Engineer: A phenylalanine sits in a serine-rich loop of our target, a Planctomycete-type cytochrome c domain-containing protein from a Flavobacteriales bacterium.

The target sequence is: MRLFLFFTLSFLIIFSSCKKEEIPTPIKPSKVQETYQSIKNLLEINCINCHSASGSASFLDLTSYVSVKTYLDVNNSFIDRISSDDEFYRMPPSGDLSEEEKNRLIDWVNSGYLE

The starting nanobody is: QVQLVESGGGLVQPGGSLRLSCAASGFPPEILSRSYLGWFRQAPGQGLEAVAAIDWSFGELYYADSVKGRFTISRDNSKNTLYLQMNSLRAEDTAVYYCAATPDPYGLGREDFQYWGQGTLVTVSS

Modelled complex:
Amino acid sequence: MRLFLFFTLSFLIIFSSCKKEEIPTPIKPSKVQETYQSIKNLLEINCINCHSASGSASFLDLTSYVSVKTYLDVNNSFIDRISSDDEFYRMPPSGDLSEEEKNRLIDWVNSGYLE
Amino acid sequence: QVQLVESGGGLVQPGGSLRLSCAASGFPPEILSRSYLGWFRQAPGQGLEAVAAIDWSFGELYYADSVKGRFTISRDNSKNTLYLQMNSLRAEDTAVYYCAATPDPYGLGREDFQYWGQGTLVTVSS
């Protein structure tokens, strides 16, 4: 009885103390490199309602690769805007890009916004 | 009381350069910091064309495809002055150039620009 109580108490302490160091297992998500064609739907769903000829922010046209590349060639702020939580700076203004959507766009831009 | 005053227009030969300036005054500072300022142009017999714009506080740049690589928009916050450096000018760049501003942080359409200068004429001719 007493030895069993000591054994159970030690076992609980071992479980509480035996959290191993998290080894990152980044099996890097094996992704085909993102291209404009692979992320085009993200721009269509999240951006072109405003950033098109008929949109409220039509000065920036995000409806074609050429116009998107024109913007990215002269600005390095795209990633900062989609990642910001500042309601006067962030894009989309609603802030409803998911982390996965953000990461796909970031990967595309950082790899050279290939067509 | 907001005023936009353009200067720097003139006659230039094809391949030449001009620098336009737009002095902004009468903006409350908090309104200017959220504003987009830009350049529009109107060639004889044509409508207004958006040329370039800048987000005043964050400095994000917008160019029409027709001027990308030839024109550079910039600002000097200490002078409240907007600039347009125009290089490699062509005959089709001949127009009256207007400085314009919108305090709407999401409005970049032509109809969203509420404040306009009187314009400065640029003529590109040999």

Analyst: That residue is the target's Phe59. Every structure and binding effect here is a computer prediction, not a measurement. Numbering runs sequentially along each chain, without an antibody scheme. Each round makes substitutions in the incumbent, the best nanobody so far, and is judged against it.

Engineer: Do p.Ile31Thr in CDR1, with p.Phe58Tyr and p.Leu61Thr in CDR2, leave binding unchanged?

Analyst: No, predicted binding goes down. Each adds a hydroxyl to a nonpolar position, but neither the start nor the variant has a reliable placement on the target, so contacts cannot explain the drop.

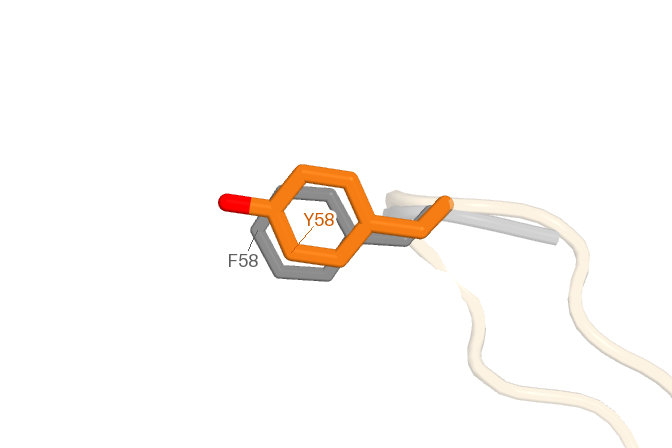
Close-up of p.Phe58Tyr, old side chain gray and new orange; target residues, otherwise blue, are too distant to appear. Only one of the repeated predictions is pictured each time, with dashes for its possible hydrogen bonds; the text counts only contacts that most of the models share.

Engineer: Would p.Leu61Ile with p.Gly109Ser, in CDR3, make a stronger or a weaker candidate?

Analyst: Weaker, the prediction suggests. Isoleucine branches nearer the backbone and serine is less flexible than glycine, but without a dependable complex the cause stays open.

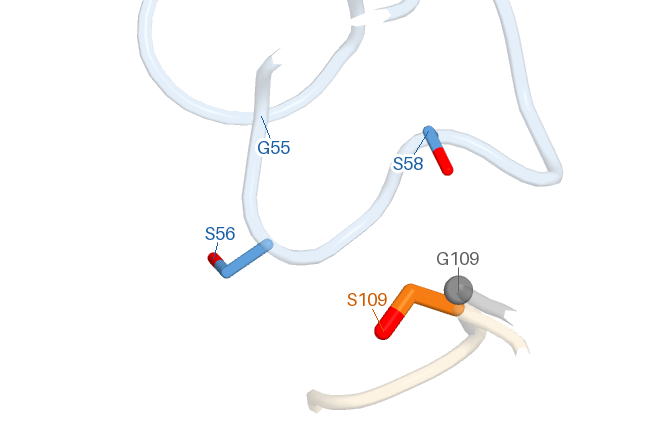
The p.Gly109Ser site beside target Gly55, Ser56 and Ser58.

Engineer: Which way does affinity move with p.Glu60Ser and p.Leu61Tyr in CDR2, plus p.Asp112Thr in CDR3?

Analyst: Downward, as modelled. Negative charges are removed and an aromatic ring is added, with the binding geometry still uncertain.

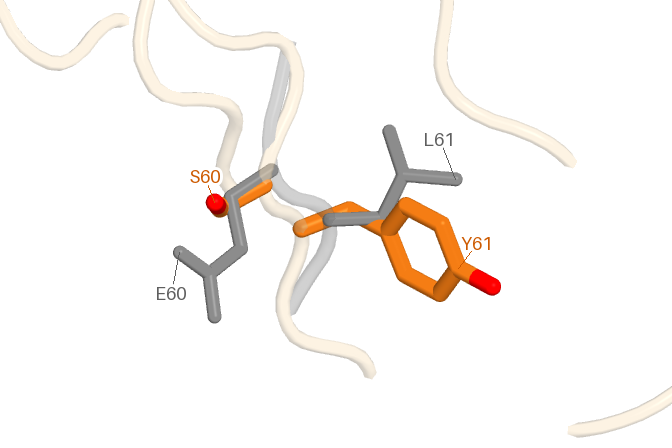
View of p.Glu60Ser and p.Leu61Tyr, with no target residue near enough to draw.

Engineer: Does binding stay the same with p.Glu60Arg and p.Leu61Lys?

Analyst: No, it is predicted to fall. Making CDR2 more positive yields no trustworthy placement either, and the start remains the incumbent.

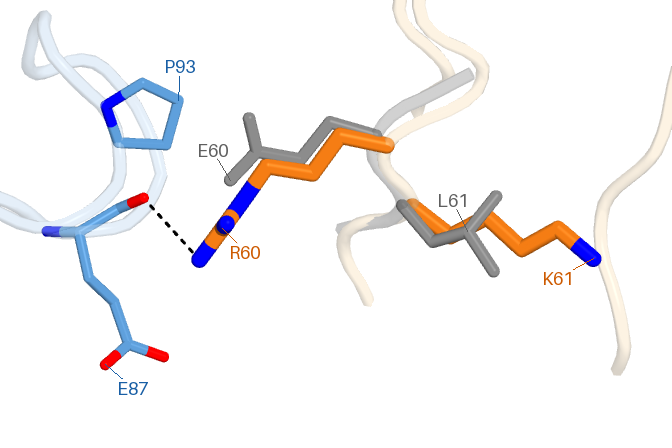
View of p.Glu60Arg and p.Leu61Lys with target Glu87 and Pro93.

Engineer: Is a variant with p.Tyr106Phe and p.Asp112Phe, both in CDR3, stronger or weaker?

Analyst: Stronger, by prediction, and it becomes the incumbent. A credible complex now appears, with binder Phe106 nestled against target Phe88, Met91 and Pro93, and binder Phe112 against target Ser56. Dropping the tyrosine hydroxyl plausibly suits that nonpolar patch, though the substitutions arrive together and neither can take sole credit.

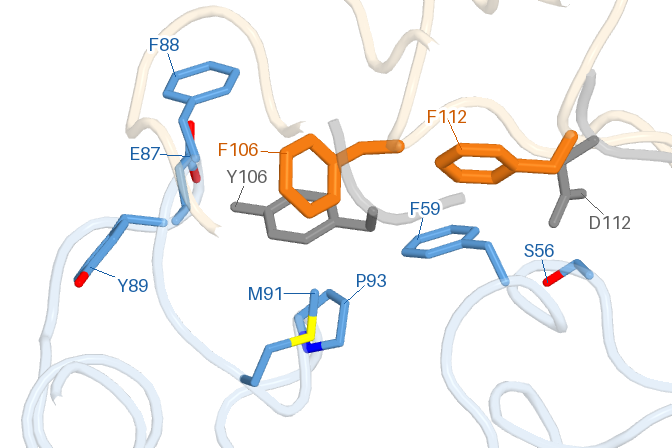
View of p.Tyr106Phe and p.Asp112Phe with target Ser56, Phe59, Phe88, Met91 and Pro93.

Engineer: Where does affinity go with p.Phe58Trp, p.Glu60Arg and p.Phe106Arg?

Analyst: Sharply downward in the prediction, with no reliable complex left. In the incumbent, Phe58 rests on target Tyr89, while binder Glu60 forms a salt bridge with target Arg81 and hydrogen bonds with target Tyr71 and Ser77. Arginine at 60 would face a like charge, and at 106 would bring charge into a nonpolar patch. Either could hurt, as could the bulkier tryptophan.

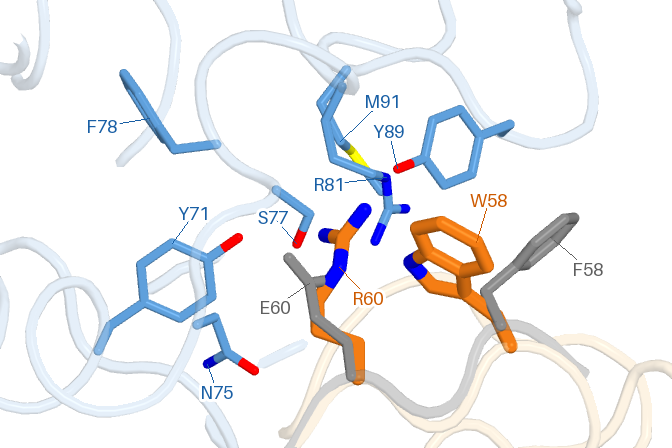
View of p.Glu60Arg and p.Phe58Trp with target Tyr71, Ser77, Arg81 and Tyr89.

Engineer: Do p.Tyr36Ile, in CDR1, and p.Phe112Asp leave binding unchanged?

Analyst: No, computed binding goes up, and both carry forward. Binder Tyr36 only grazes target Arg81, and isoleucine there makes no lasting contact. The restored Asp112 merely brushes target Ser56. Elsewhere, binder Asp65 gains a hydrogen bond to target Ser67, and binder Phe106 reaches target Tyr89. The benefit may therefore be indirect, through how the nanobody sits.

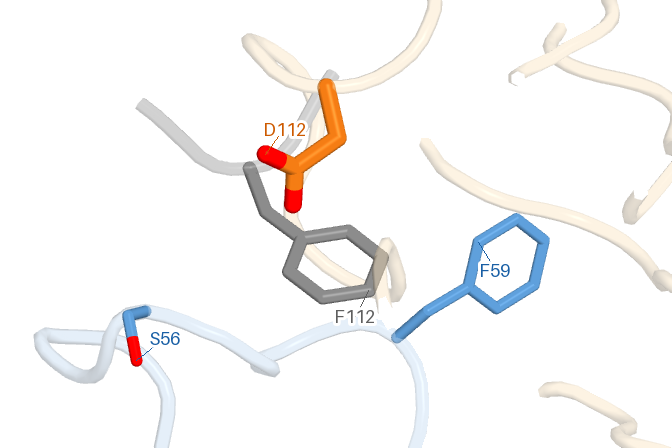
The p.Phe112Asp site with target Ser56 and Phe59.

Engineer: Would p.Phe58Trp with p.Phe106Leu give a stronger or a weaker candidate?

Analyst: Weaker, as modelled. Tryptophan keeps the contact with target Tyr89. Where binder Phe106 lies against target Phe88, Tyr89 and Met91, however, leucine only skims the patch, and binder Leu61 loses target Val74. Being hydrophobic may not suffice at 106; a flat ring probably fills the space better.

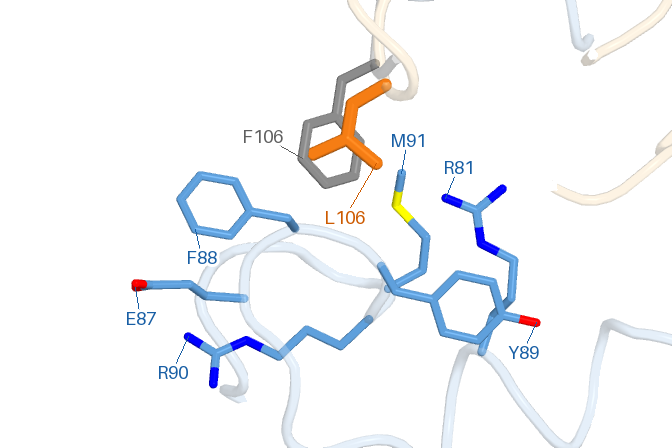
The p.Phe106Leu site with target Arg81, Glu87, Phe88, Tyr89 and Met91.

Engineer: Which direction does affinity take with p.Gly59Arg, in CDR2, and p.Gly109Ser?

Analyst: Steeply downward, by prediction, and the placement becomes uncertain. The incumbent's Gly59 lightly touches target Asn75, and its Gly109 hydrogen-bonds to target Ser56, backbone to backbone. Glycine permits tight turns and close approaches, so added side chains may crowd these loops, but the effects cannot be separated.

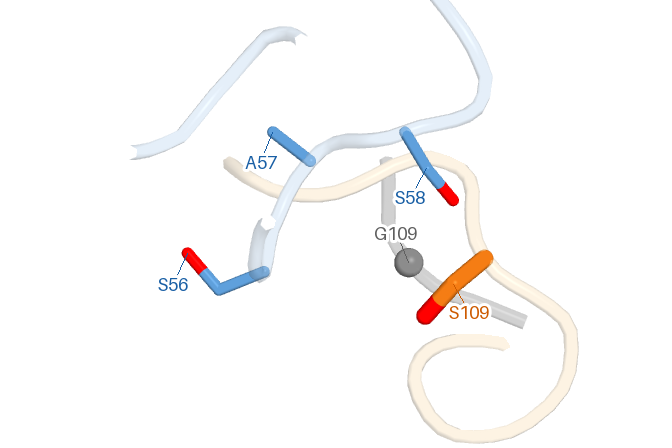
The p.Gly109Ser site with target Ser56, Ala57 and Ser58.

Engineer: Is binding unchanged by p.Glu60Gln with p.Leu108Ile, in CDR3?

Analyst: No, predicted binding drops greatly, leaving no convincing complex. Glutamine can hydrogen-bond but lacks the charge that pairs with target Arg81. Binder Leu108 lies against target Ala57 and Phe59, its backbone bonded to those of target Ser58 and Phe59. Isoleucine's early branch might disturb that fit.

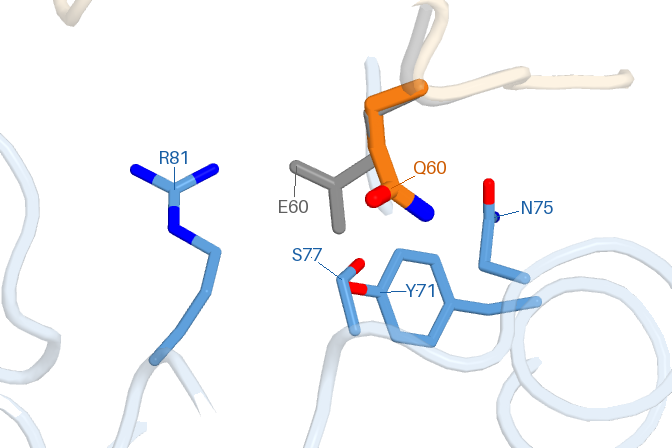
The p.Glu60Gln site with target Tyr71, Asn75, Ser77 and Arg81.

Engineer: Stronger or weaker with p.Leu61Ser and p.Leu108Thr?

Analyst: Much weaker, the prediction says, and without a settled placement. Binder Leu61 covers target Val74 while its backbone bonds to target Asn75. Shrinking both leucines to polar residues probably sacrifices nonpolar contact there and at target Ala57 and Phe59.

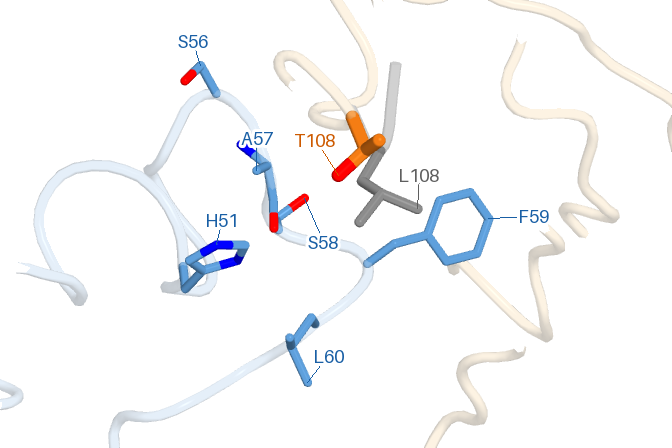
The p.Leu108Thr site with target Ser56, Ala57, Ser58 and Phe59.

Engineer: How does affinity move with p.Glu60Tyr and p.Phe106Ile?

Analyst: Far downward, as computed, with no dependable geometry. Tyrosine cannot replace the salt bridge to target Arg81, and isoleucine offers no ring to target Phe88 and Tyr89. Both losses may contribute.

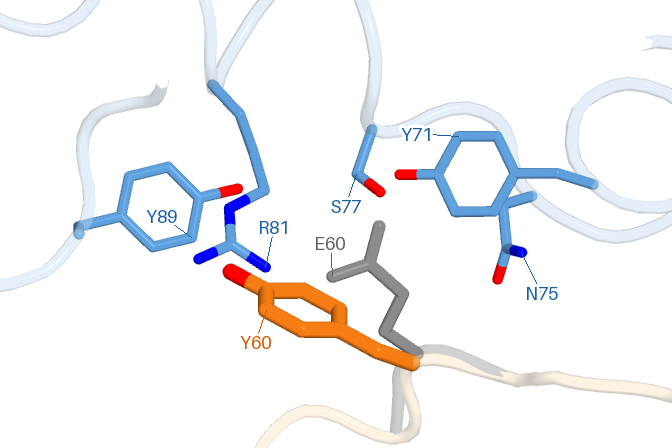
The p.Glu60Tyr site with target Tyr71, Asn75, Arg81 and Tyr89.

Engineer: Do p.Ala53Tyr, in CDR2, and p.Glu60Gln leave binding where it is?

Analyst: No, modelled binding falls a long way, and the complex becomes unreliable. Binder Ala53 sits against target Phe59, where a tyrosine may not fit. The charge facing target Arg81 also disappears again, so crowding is only one possible cause.

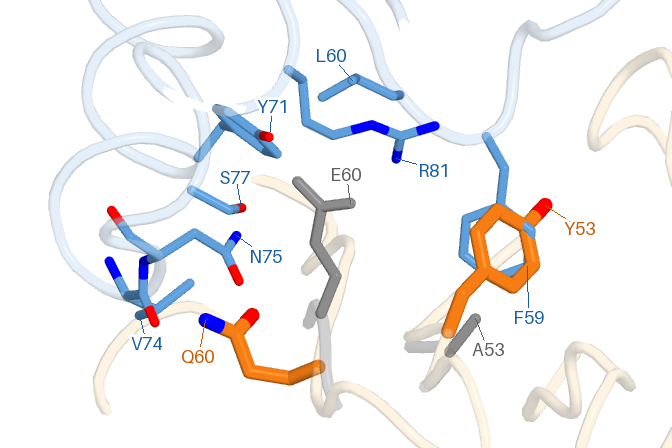
View of p.Glu60Gln and p.Ala53Tyr with target Phe59, Leu60, Tyr71 and Arg81.

Engineer: Would p.Glu60Pro with p.Gln114Asp, in CDR3, be stronger or weaker?

Analyst: Far weaker, by prediction, with no credible placement. Binder Gln114 has no persistent target contact, so suspicion falls on the proline, which removes the acid's salt bridge and hydrogen bonds and constrains the backbone.

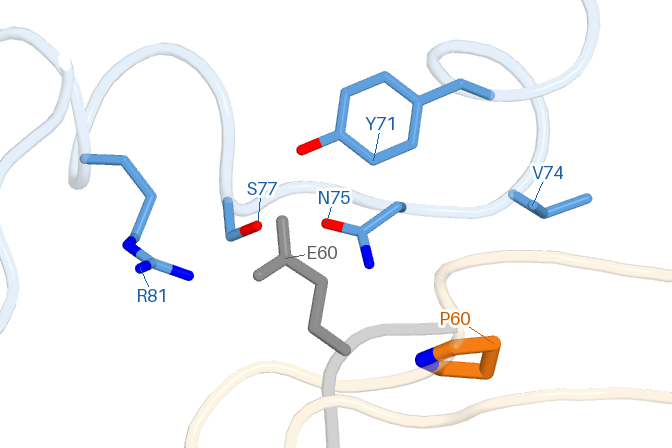
The p.Glu60Pro site with target Tyr71, Val74, Asn75, Ser77 and Arg81.

Engineer: Which way does affinity go with p.Gly107Arg, p.Gly109Ser and p.Asp112Phe, all in CDR3?

Analyst: Upward in the prediction, giving a new incumbent. Binder Ser109 keeps glycine's backbone bond to target Ser56 and adds hydrogen bonds to the target backbone from Gly55 through Ser58, and to that Ser58's side chain. Binder Phe112 leans on target Ser56, which the aspartate only brushed, and Arg107 grazes it where glycine had no steady contact. Binder Leu108 shifts a backbone bond from target Ser58 to Ser56.

A small hydroxyl seems well suited to this loop. Yet the same serine appears in two losing variants, and an earlier winner removes Phe112, so their value may depend on the accompanying residues.

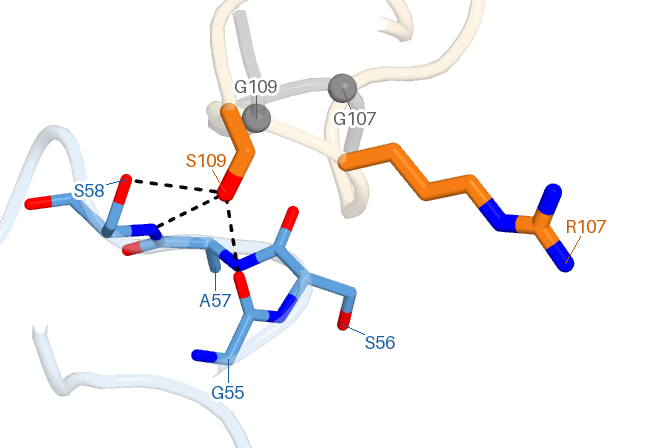
View of p.Gly109Ser and p.Gly107Arg with target Gly55 through Ser58.

Engineer: Does binding hold steady with p.Leu61Gln and p.Arg107Asn?

Analyst: No, it is predicted to fall sharply. Binder Gln61 keeps the backbone bond to target Asn75 but loses leucine's contact with target Val74. Asparagine, like arginine, just grazes target Ser56. Hydrogen bonds also vanish from binder Asp65 to target Thr70 and from binder Ser109 to target Ala57. The lost nonpolar contact at 61 looks the likelier trigger.

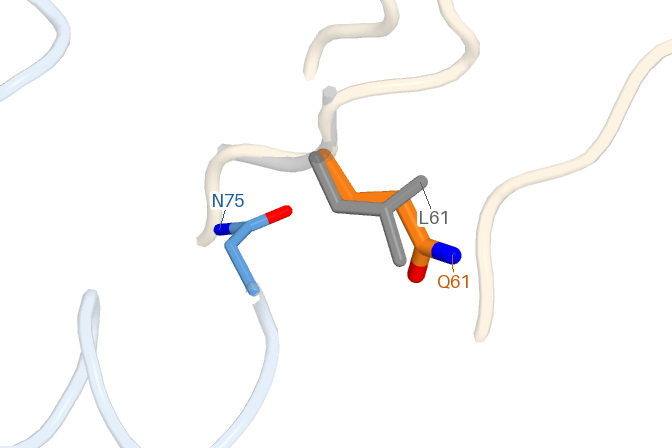
The p.Leu61Gln site with target Asn75.

Engineer: Do p.Glu60Val, p.Leu108Val and p.Phe112Ile make a stronger or a weaker candidate?

Analyst: Much weaker, as modelled, and its position on the target is unresolved. The acid facing target Arg81 is gone, the side chain against target Ala57 and Phe59 is shorter, and the ring on target Ser56 is removed. Any of these could matter.

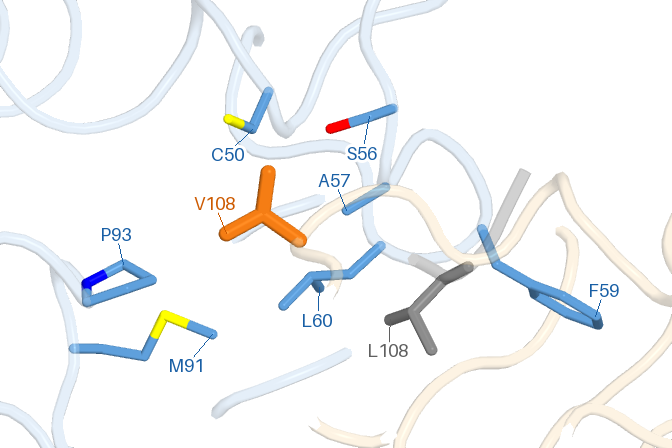
The p.Leu108Val site with target Ala57, Phe59, Met91 and Pro93.

Engineer: Where does affinity move with p.Phe58Tyr and p.Arg107Ala?

Analyst: Downward, by prediction. Binder Tyr58 stays on target Tyr89 and adds a hydrogen bond to target Asp86, while alanine retains the light touch on target Ser56. But binder Leu108 and Phe113 both lose their packing against target Phe59, which may outweigh the new bond.

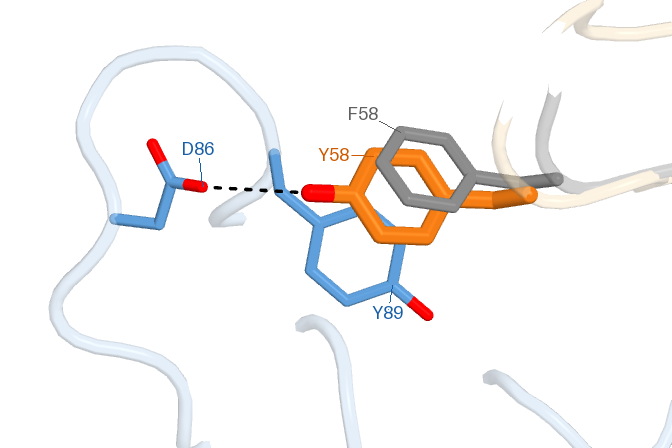
The p.Phe58Tyr site with target Asp86 and Tyr89.

Engineer: Which design comes out best overall?

Analyst: The incumbent, carrying p.Tyr36Ile, p.Tyr106Phe, p.Gly107Arg, p.Gly109Ser and p.Asp112Phe. It is predicted to bind far better than the start, with moderate confidence in its interface.

Its sequence is: QVQLVESGGGLVQPGGSLRLSCAASGFPPEILSRSILGWFRQAPGQGLEAVAAIDWSFGELYYADSVKGRFTISRDNSKNTLYLQMNSLRAEDTAVYYCAATPDPFRLSREFFQYWGQGTLVTVSS

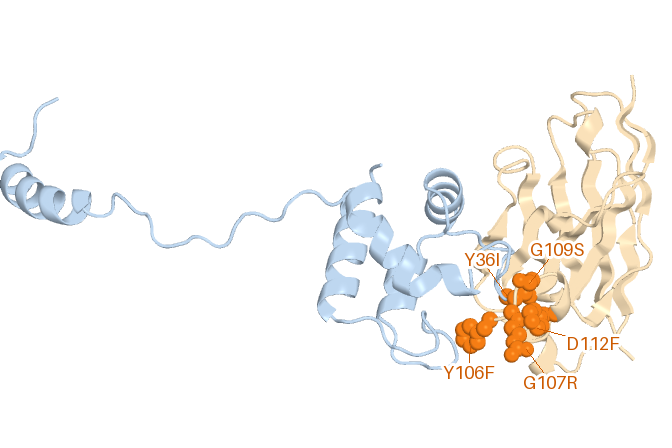
The whole complex, target pale blue and nanobody pale orange, with side chains that differ from the start as orange spheres.

Engineer: What does this target want from a binder?

Analyst: The predictions favor a nonpolar cradle for target Phe59, supplied by binder Phe40, Ala50, Ala53, Tyr62, Leu108 and Phe113. In CDR2, they favor glutamate at 60 facing target Arg81 and Tyr71, leucine at 61 on the target's helical Val74, and phenylalanine at 58 on target Tyr89. The nanobody framework adds polar contacts, Asp65 with target Thr70 and Lys68 with target Asp73, though no round varies them.

In CDR3, they favor phenylalanine at 106 against target Phe88, Met91 and Pro93, and leucine at 108 along the serine-rich loop. Serine at 109 suits that loop when accompanied by binder Arg107 and Phe112.

They disfavor removing the acid at 60, making 61 polar, losing the ring at 106, branching near the backbone at 108, and adding bulk at binder positions 53 or 59. Since every round combines substitutions, these preferences remain inferences.